Substitutions in a minibinder against a Bacteroidales DUF3299 protein

The binder covered a surface made mostly of loops on a DUF3299 domain-containing protein from Bacteroidales. One loop presented phenylalanines and cysteines, and nearby stretches added further hydrophobic side chains and some acidic ones.

Target sequence: MKKVFFAIIFICCFCSVKAQKAIAWQALNDVTWKRSYVKALDGYYDVARFGASIEALNNKEILIKGFYVPIDMEGKIFALSKSPSNMCFFCGTGGIETVMEIFVKKGHKELKRVKTDKYIEIKGILRLNRNDPYHLMYMLYDAELVRVIK

Starting binder, 92 residues: PPKLQLKKDDDLIVDIEVRGEIRTVPYRVEEVDGENFAAMSHSGKASMLVWIDDKGTPMAKSNILPILKARQTRDEDEITLDLGAETLVIRK

This is the structural model for those sequences.
Amino acid sequence: MKKVFFAIIFICCFCSVKAQKAIAWQALNDVTWKRSYVKALDGYYDVARFGASIEALNNKEILIKGFYVPIDMEGKIFALSKSPSNMCFFCGTGGIETVMEIFVKKGHKELKRVKTDKYIEIKGILRLNRNDPYHLMYMLYDAELVRVIK
Amino acid sequence: PPKLQLKKDDDLIVDIEVRGEIRTVPYRVEEVDGENFAAMSHSGKASMLVWIDDKGTPMAKSNILPILKARQTRDEDEITLDLGAETLVIRK
Repeated sequence: MKKVFFAIIFICCFCSVKAQKAIAWQALNDVTWKRSYVKALDGYYDVARFGASIEALNNKEILIKGFYVPIDMEGKIFALSKSPSNMCFFCGTGGIETVMEIFVKKGHKELKRVKTDKYIEIKGILRLNRNDPYHLMYMLYDAELVRVIK
Repeated sequence: PPKLQLKKDDDLIVDIEVRGEIRTVPYRVEEVDGENFAAMSHSGKASMLVWIDDKGTPMAKSNILPILKARQTRDEDEITLDLGAETLVIRK
């Protein structure tokens, strides 16, 4: 009767070492474009092709600096922009590789209080968007403010 | 008075207001379908796609924005697009 063993196995690895990587915008420059059919728009549009170094950052936590700006009429879509306050989407002064859409972590209130155009440091999970025309090609999920730099 | 009409290869002068500063950018119309149109800046570095969706909502997209709602007016001389961060005034 009885008994044996408890098993054992707790594997351990647990390095859930997050690969938090501070990046400069230059790490996001290796993008080319291919005109492709986009079903949501029922037409052909330029779709991003990411270089291998950018693909390696997909789904990783990153740390990046930029200007925090709204981009929509209702003030509901926020982005981090490499360019100073004169960014203009229809002027050709900001390339798509220099803008990142920000999705604030649930419960994180500090980003919601950052005034427009502040230069900030932010962290989050980088996600690459290849085919959804309602979002930018660079997305930062679970985003949290690290600091306001000014 | 009839509203401004665009056709392929029209040159446009686009005044773009961001934070009170206005920049003027030349565009050329690439496609037209009724009141919908696509245009590219002369430099080739910016594009616009402007349309009315199936619910009658004015929409716009640049090469780097997501699709956004716009507030659009059009009279005989100009098309105005208010996108929030930018306001465009478009003339031939």

All structures and binding outcomes here were estimated by computation, and none was measured. Each round altered the best design so far, called the parent, and was compared with it.

Round 1 tried L88I, at a binder strand position where leucine lay against the target's Phe90. In this binder, L88I did not appreciably alter predicted binding, and the parent stayed. Isoleucine still touched Phe90, although the binder's Glu86 lost its hydrogen bond to that residue's backbone. A similarly sized hydrocarbon apparently served as well.

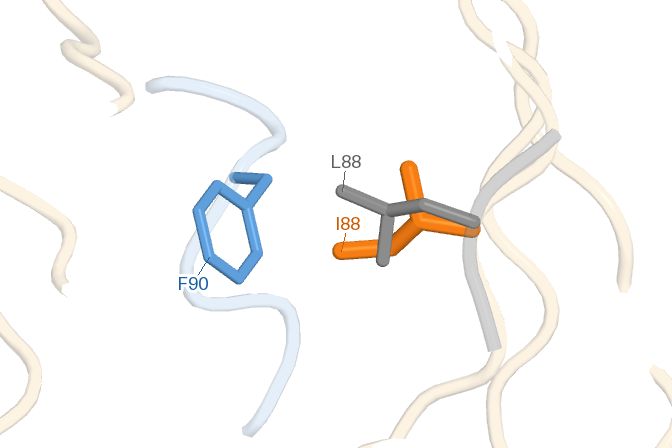
L88I beside the target's Phe90, with the old side chain gray, the new one orange and target residues blue. Each close-up shows one of several predicted models, with close polar atoms joined by dashes; the description keeps to bonds found in a majority of the models.

Round 2 replaced the same leucine with L88R. The predicted change in binding was a decrease. Arginine still reached the target's Phe90, but the binder's Val18 and Glu86 lost contact with the target's Cys88, and the Glu86 hydrogen bond to Phe90 disappeared again. A charged group was probably a poor fit for this hydrophobic patch.

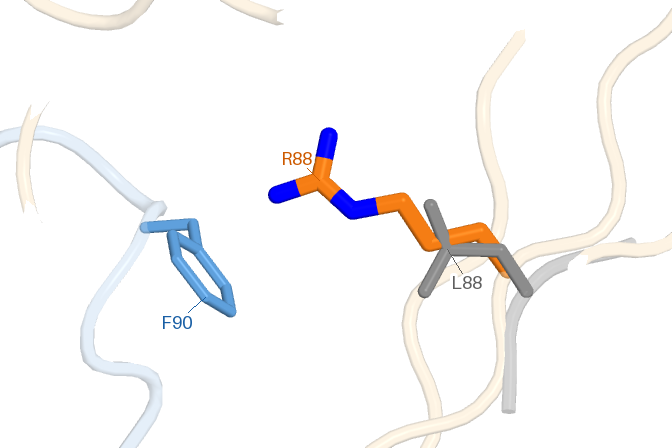
L88R with the target's Phe90.

Round 3 considered L88F, again opposite the target's Phe90. Relative to the parent, computed affinity was neither raised nor lowered, so leucine stayed. Phenylalanine kept the contact and left the others intact, suggesting that the position accepted different nonpolar shapes without rewarding extra size.

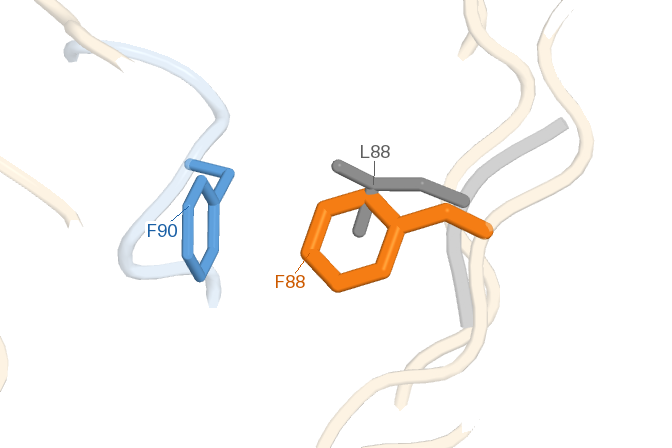
L88F with the target's Phe90.

Round 4 combined R23L/M59K, both in binder strands. Arg23 had rested on the target's Cys91, while Met59 had no lasting target contact. The pair merited a look because it improved predicted binding, and it became the parent. Leu23 still met Cys91, and Lys59 made no steady contact. Elsewhere, the binder's Arg19 and Trp51 picked up the target's Met87 and Leu41, respectively. These contacts may have helped, but neither substitution could be credited alone.

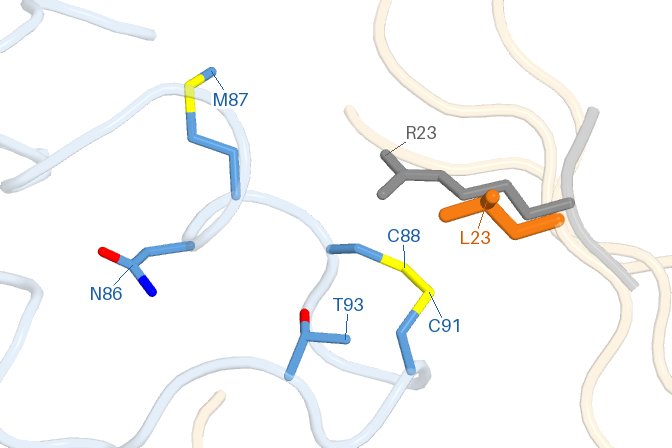
R23L among the target's Asn86, Met87, Cys88, Cys91 and Thr93.

Round 5 tried I67L. This binder loop isoleucine had nestled against the target's Leu41, Pro133 and Tyr134, with a backbone-to-backbone hydrogen bond to Pro133. Swapped into the parent, the change severely impaired modelled binding. Leucine kept that bond and the Tyr134 contact but lost the packing against Leu41 and Pro133. The binder's Ser62 also lost a hydrogen bond to the target's Phe89 backbone. Since leucine and isoleucine are isomers, side-chain shape probably mattered here.

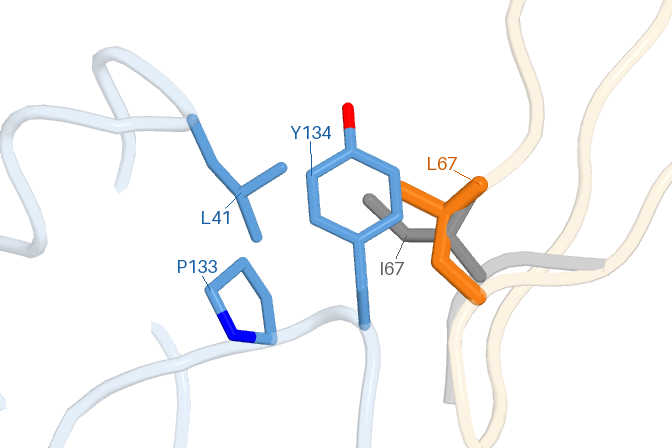
I67L with the target's Leu41, Pro133 and Tyr134.

Round 6 made V18A/A46L/A85L. The binder's Val18 had touched the target's Cys88, Ala46 had touched Phe90, and Ala85 had only grazed Pro70 and Ile71. In this binder, the combination sharply reduced predicted binding. Ala18 left Cys88, while Leu46 spread over the target's Phe90, Cys91 and Gly92, and Leu85 over Ile71, Met87 and Phe89. The binder's Lys45 lost the target's Gly92, and Ser62 lost its hydrogen bond. The added bulk may have displaced useful neighbours, though no single cause was isolated.

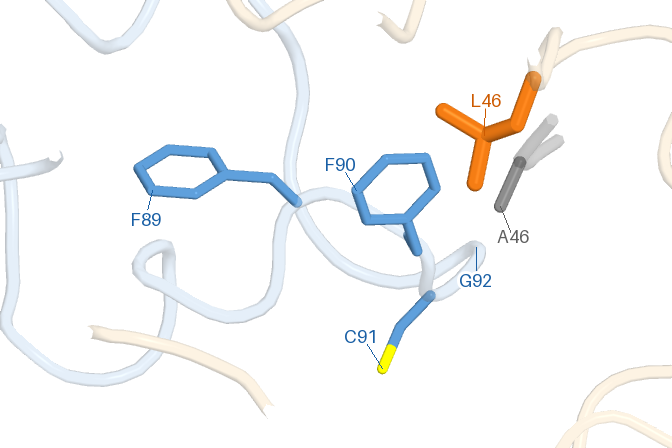
A46L with the target's Phe89, Phe90, Cys91 and Gly92.

Round 7 made L49K/P66W/L68V. The binder's Leu49 had contacted the target's Tyr45, Pro66 had sat among Ile71, Tyr134, His135 and Leu136, and Leu68 had touched Asp72. The computed change in binding was a large decrease. Lys49 and Val68 held no steady contacts, Trp66 gave up the target's Tyr134 and His135 while reaching Phe90, and the binder shifted on the target. Replacing a compact, rigid proline with tryptophan plausibly distorted the loop, but the other losses could also have contributed.

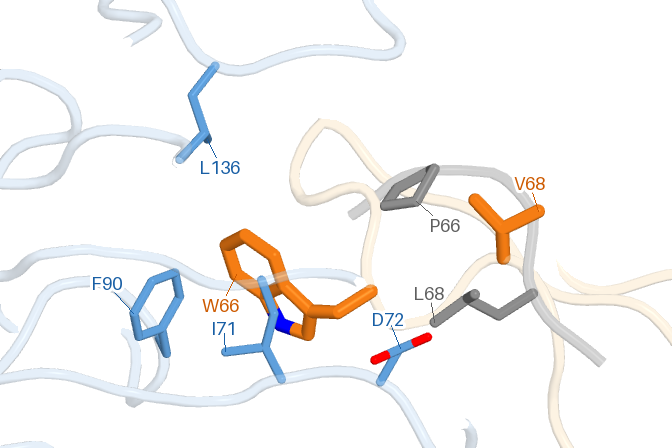
P66W and L68V with the target's Ile71, Asp72, Phe90 and Leu136, the old binder superimposed on the new pose.

Round 8 considered L65G, at a binder loop leucine that lay against the target's Ile71, Phe89 and Phe90. Relative to the parent, predicted affinity was raised, and this design became the parent. Glycine itself only brushed the target, but the binder's Ser62 and Pro66 now packed against the target's Phe89, and Lys61 reached Pro133. With no side chain and a freer backbone, glycine probably let its neighbours settle into a better fit.

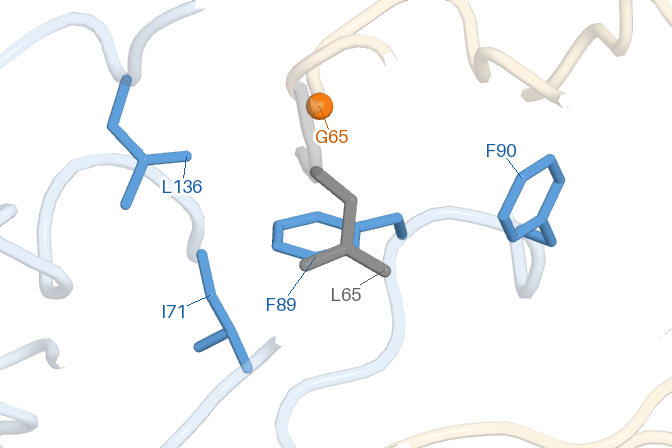
L65G with the target's Ile71, Phe89, Phe90 and Leu136.

Round 9 combined G44Q/I67F. The binder's Gly44 had skimmed the target's Arg35, and Ile67 still met Leu41, Pro133 and Tyr134. The pair was worth noting because it impaired predicted binding. Gln44 made a backbone hydrogen bond to Arg35. Phe67 kept isoleucine's packing partners but lost the backbone bond to Pro133, and the binder's Pro66 came off the target's Tyr134 and His135. The ring may have pushed the loop out of position, although G44Q could have shared the blame.

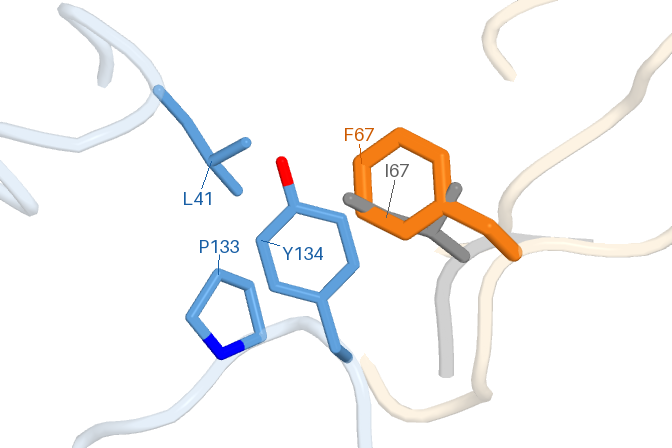
I67F with the target's Leu41, Pro133 and Tyr134.

Round 10 made V18A/K61N. The binder's Val18 had contacted the target's Cys88, and Lys61 had stretched along Leu41, Tyr45 and Pro133. Swapped into the parent, the pair left modelled binding about the same and was not kept. Both shorter side chains made only glancing contact, while the binder's Gly65 gained a backbone hydrogen bond to the target's Tyr45. Either the lost contacts mattered little or the new bond offset them, which made V18A a less likely culprit in round 6.

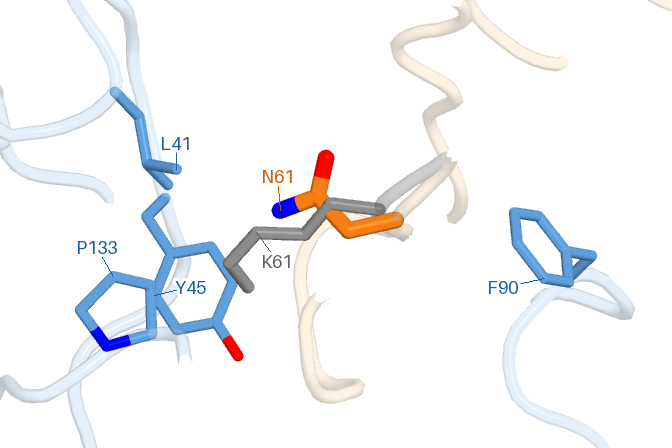
K61N with the target's Leu41, Tyr45, Phe90 and Pro133.

Round 11 made E21R/A46T/L88Y. The binder's Glu21 had no persistent contact, Ala46 lay at the edge of the target's Phe90, Cys91 and Gly92, and Leu88 touched Phe90. In this binder, the substitutions greatly reduced predicted binding. Arg21 remained unengaged, Tyr88 kept Phe90, and Thr46 met Phe90 and hydrogen-bonded to the Gly92 backbone. The binder's Lys45, Ile67 and Ala85 each lost packing. Crowding at position 46 or a hydroxyl at 88 may have hurt, but the contacts did not explain so large a drop.

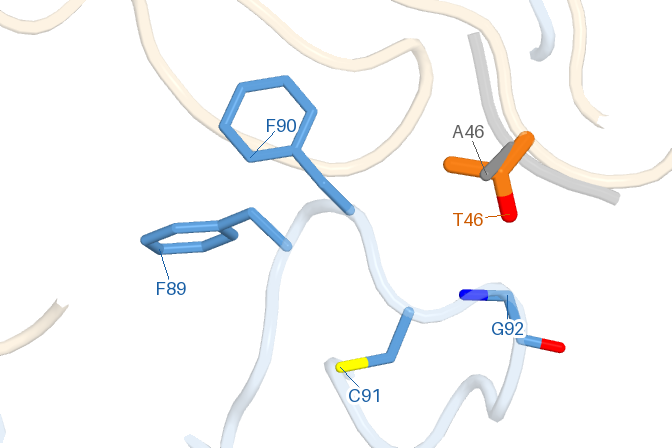
A46T with the target's Phe89, Phe90, Cys91 and Gly92.

Round 12 made A46L/S62D/I64F. The binder's Ala46 still bordered the target's Phe90 loop, Ser62 touched Phe89 and Phe90 and hydrogen-bonded to the Phe89 backbone, and Ile64 met Ile96. The predicted change in binding was a decrease. Phe64 added the target's Trp33 and Asp46, and Leu46 touched Cys91 and Gly92, again at the expense of the binder's Lys45. Asp62 kept the packing but lost the hydrogen bond. Placing a carboxylate against aromatic rings was a plausible cost, though not one tested alone.

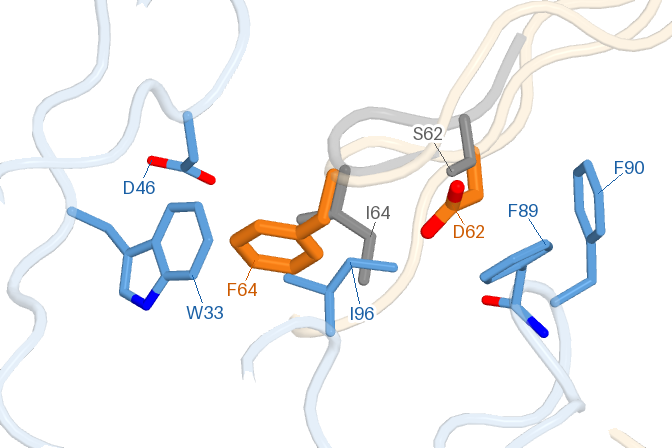
I64F and S62D with the target's Trp33, Asp46, Phe89, Phe90 and Ile96.

Round 13 considered E21Q/L23R/K55D. Of the old binder residues, only Leu23 steadily touched the target, at Cys91. Relative to the parent, computed affinity was raised, and this design became the parent. Gln21 and Asp55 formed no lasting contacts. The restored Arg23 kept Cys91 and hydrogen-bonded to the target's Ser85 backbone, while the binder's Ile64 gained Trp33 and Ile67 lost Leu41. The new bond may have helped, but position 23 had now changed in both directions within successful combinations, so neither residue was shown to be superior.

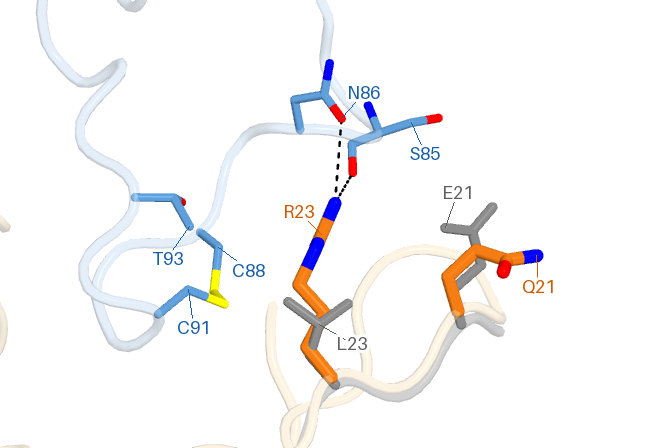
L23R and E21Q with the target's Ser85, Asn86, Cys88, Cys91 and Thr93.

Round 14 made S62Q/N63Y/L68F. The binder's Ser62 had its hold on the target's Phe89 and Phe90, Asn63 hydrogen-bonded to Asp46, and Leu68 touched Asp72 and Phe89. The set deserved attention because it badly impaired predicted binding. Gln62 kept the hydrogen bond to Phe89 but lost the packing, Tyr63 traded Asp46 for the target's Tyr45, and Phe68 added Ile71 and Phe90. Enlarging these residues together probably disrupted a close fit that the extra aromatic contacts could not replace.

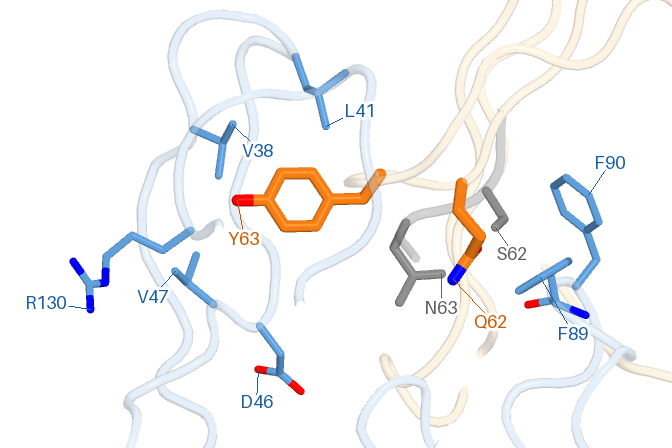
N63Y and S62Q with the target's Val38, Leu41, Asp46, Val47, Phe89, Phe90 and Arg130, the old binder superimposed on the new pose.

Round 15 made V25L/A60K/A85N. The binder's Val25 had contacted the target's Cys91, Ala60 had grazed Phe90, and Ala85 had rested on Ile71. Swapped into the parent, these changes strongly impaired modelled binding. Leu25 lost Cys91, Lys60 still only grazed Phe90, and Asn85 loosened from Ile71. The binder's Ile16 also lost the target's Phe90, and Arg23 lost its bond to Ser85. Larger or more polar residues probably fitted poorly around this hydrophobic surface, though their separate effects were unknown.

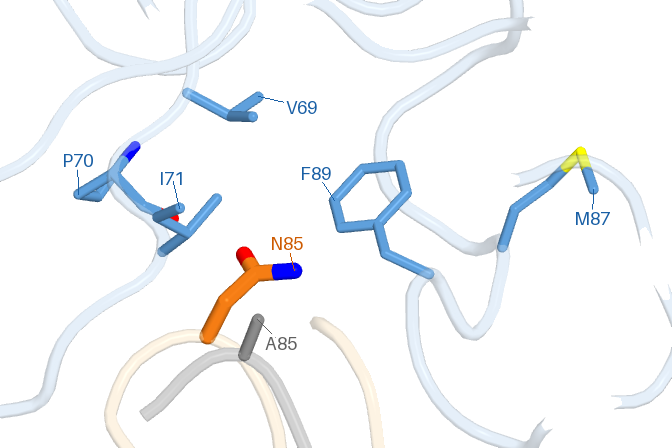
A85N with the target's Val69, Pro70, Ile71, Met87 and Phe89.

Round 16 tried G65L, where the binder's glycine only brushed the target's Phe89 and Pro133. In this binder, G65L reduced predicted binding. Leucine regained the target's Ile71, Phe89 and Phe90, while the binder's Lys61 lost Pro133. This mirrored round 8 in a different parent, supporting the inference that the loop fitted better without that side chain.

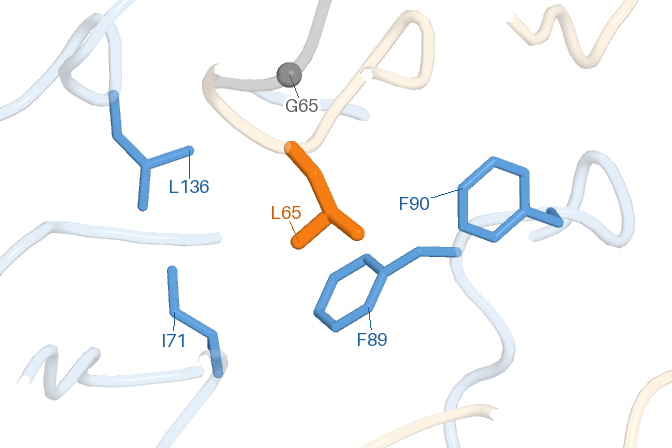
G65L with the target's Ile71, Phe89, Phe90 and Leu136.

Round 17 combined P66V/L68F. The binder's Pro66 had sat among the target's Phe89, Tyr134, His135 and Leu136, and Leu68 against Asp72 and Phe89. The computed change in binding was a large decrease. Val66 retained only Leu136, and Phe68 exchanged Asp72 for Phe90. Proline's ring likely both filled this site and shaped the loop, but here, as in round 7, position 68 changed with it.

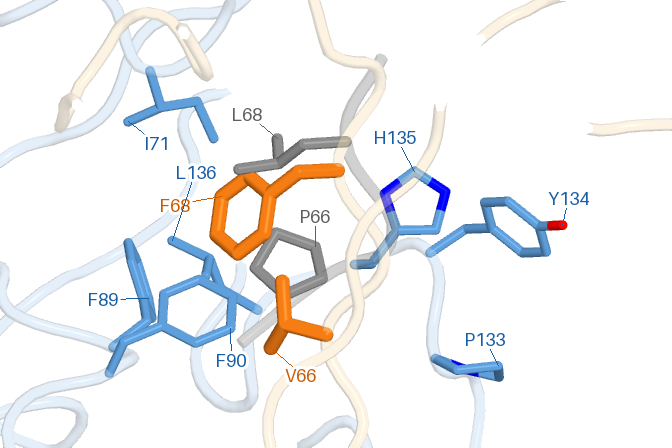
P66V and L68F with the target's Ile71, Phe89, Phe90, Pro133, Tyr134, His135 and Leu136.

The best design overall came from round 13 and carried E21Q/K55D/M59K/L65G, with position 23 back at arginine. It was predicted to bind far better than the starting binder, through a confidently modelled interface.

Final binder: PPKLQLKKDDDLIVDIEVRGQIRTVPYRVEEVDGENFAAMSHSGKASMLVWIDDDGTPKAKSNIGPILKARQTRDEDEITLDLGAETLVIRK

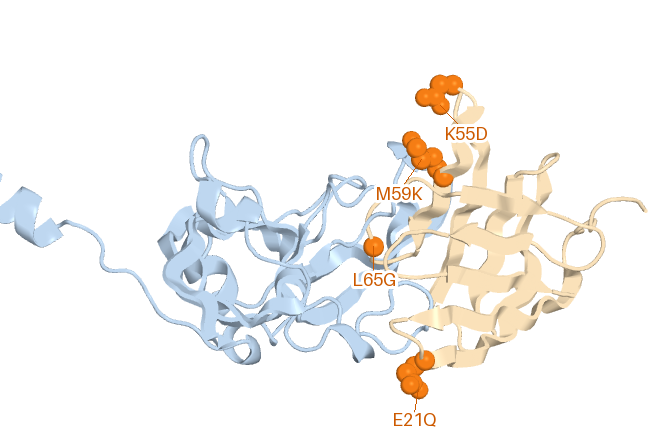
The final complex, with the target pale blue, the binder pale orange and side chains that differ from the start shown as orange spheres.

Taken together, the predictions favored a mostly nonpolar cradle for the target's Cys88-to-Cys91 stretch, supplied by the binder's Ile16, Val25, Met48, Leu83 and a hydrophobic residue at 88, where leucine, isoleucine and phenylalanine all served. The binder's Tyr27, Ser62 and Glu86 hydrogen-bonded to that stretch's backbone. Salt bridges from the binder's Arg19 to the target's Asp117 and from Lys69 to Glu74 completed the interface, though neither was tested.

The clearest preferences lay in the binder's loop: glycine at 65, and isoleucine at 67 against the target's Pro133 and Tyr134. Evidence from combined substitutions also favored Pro66, Leu68, a small polar residue at 62, Asn63 facing the target's Asp46, and alanine at 46 and 85. The predictions argued against arginine at 88 and against adding bulk merely to touch more of the target, since larger side chains repeatedly gained contacts while their neighbours lost them.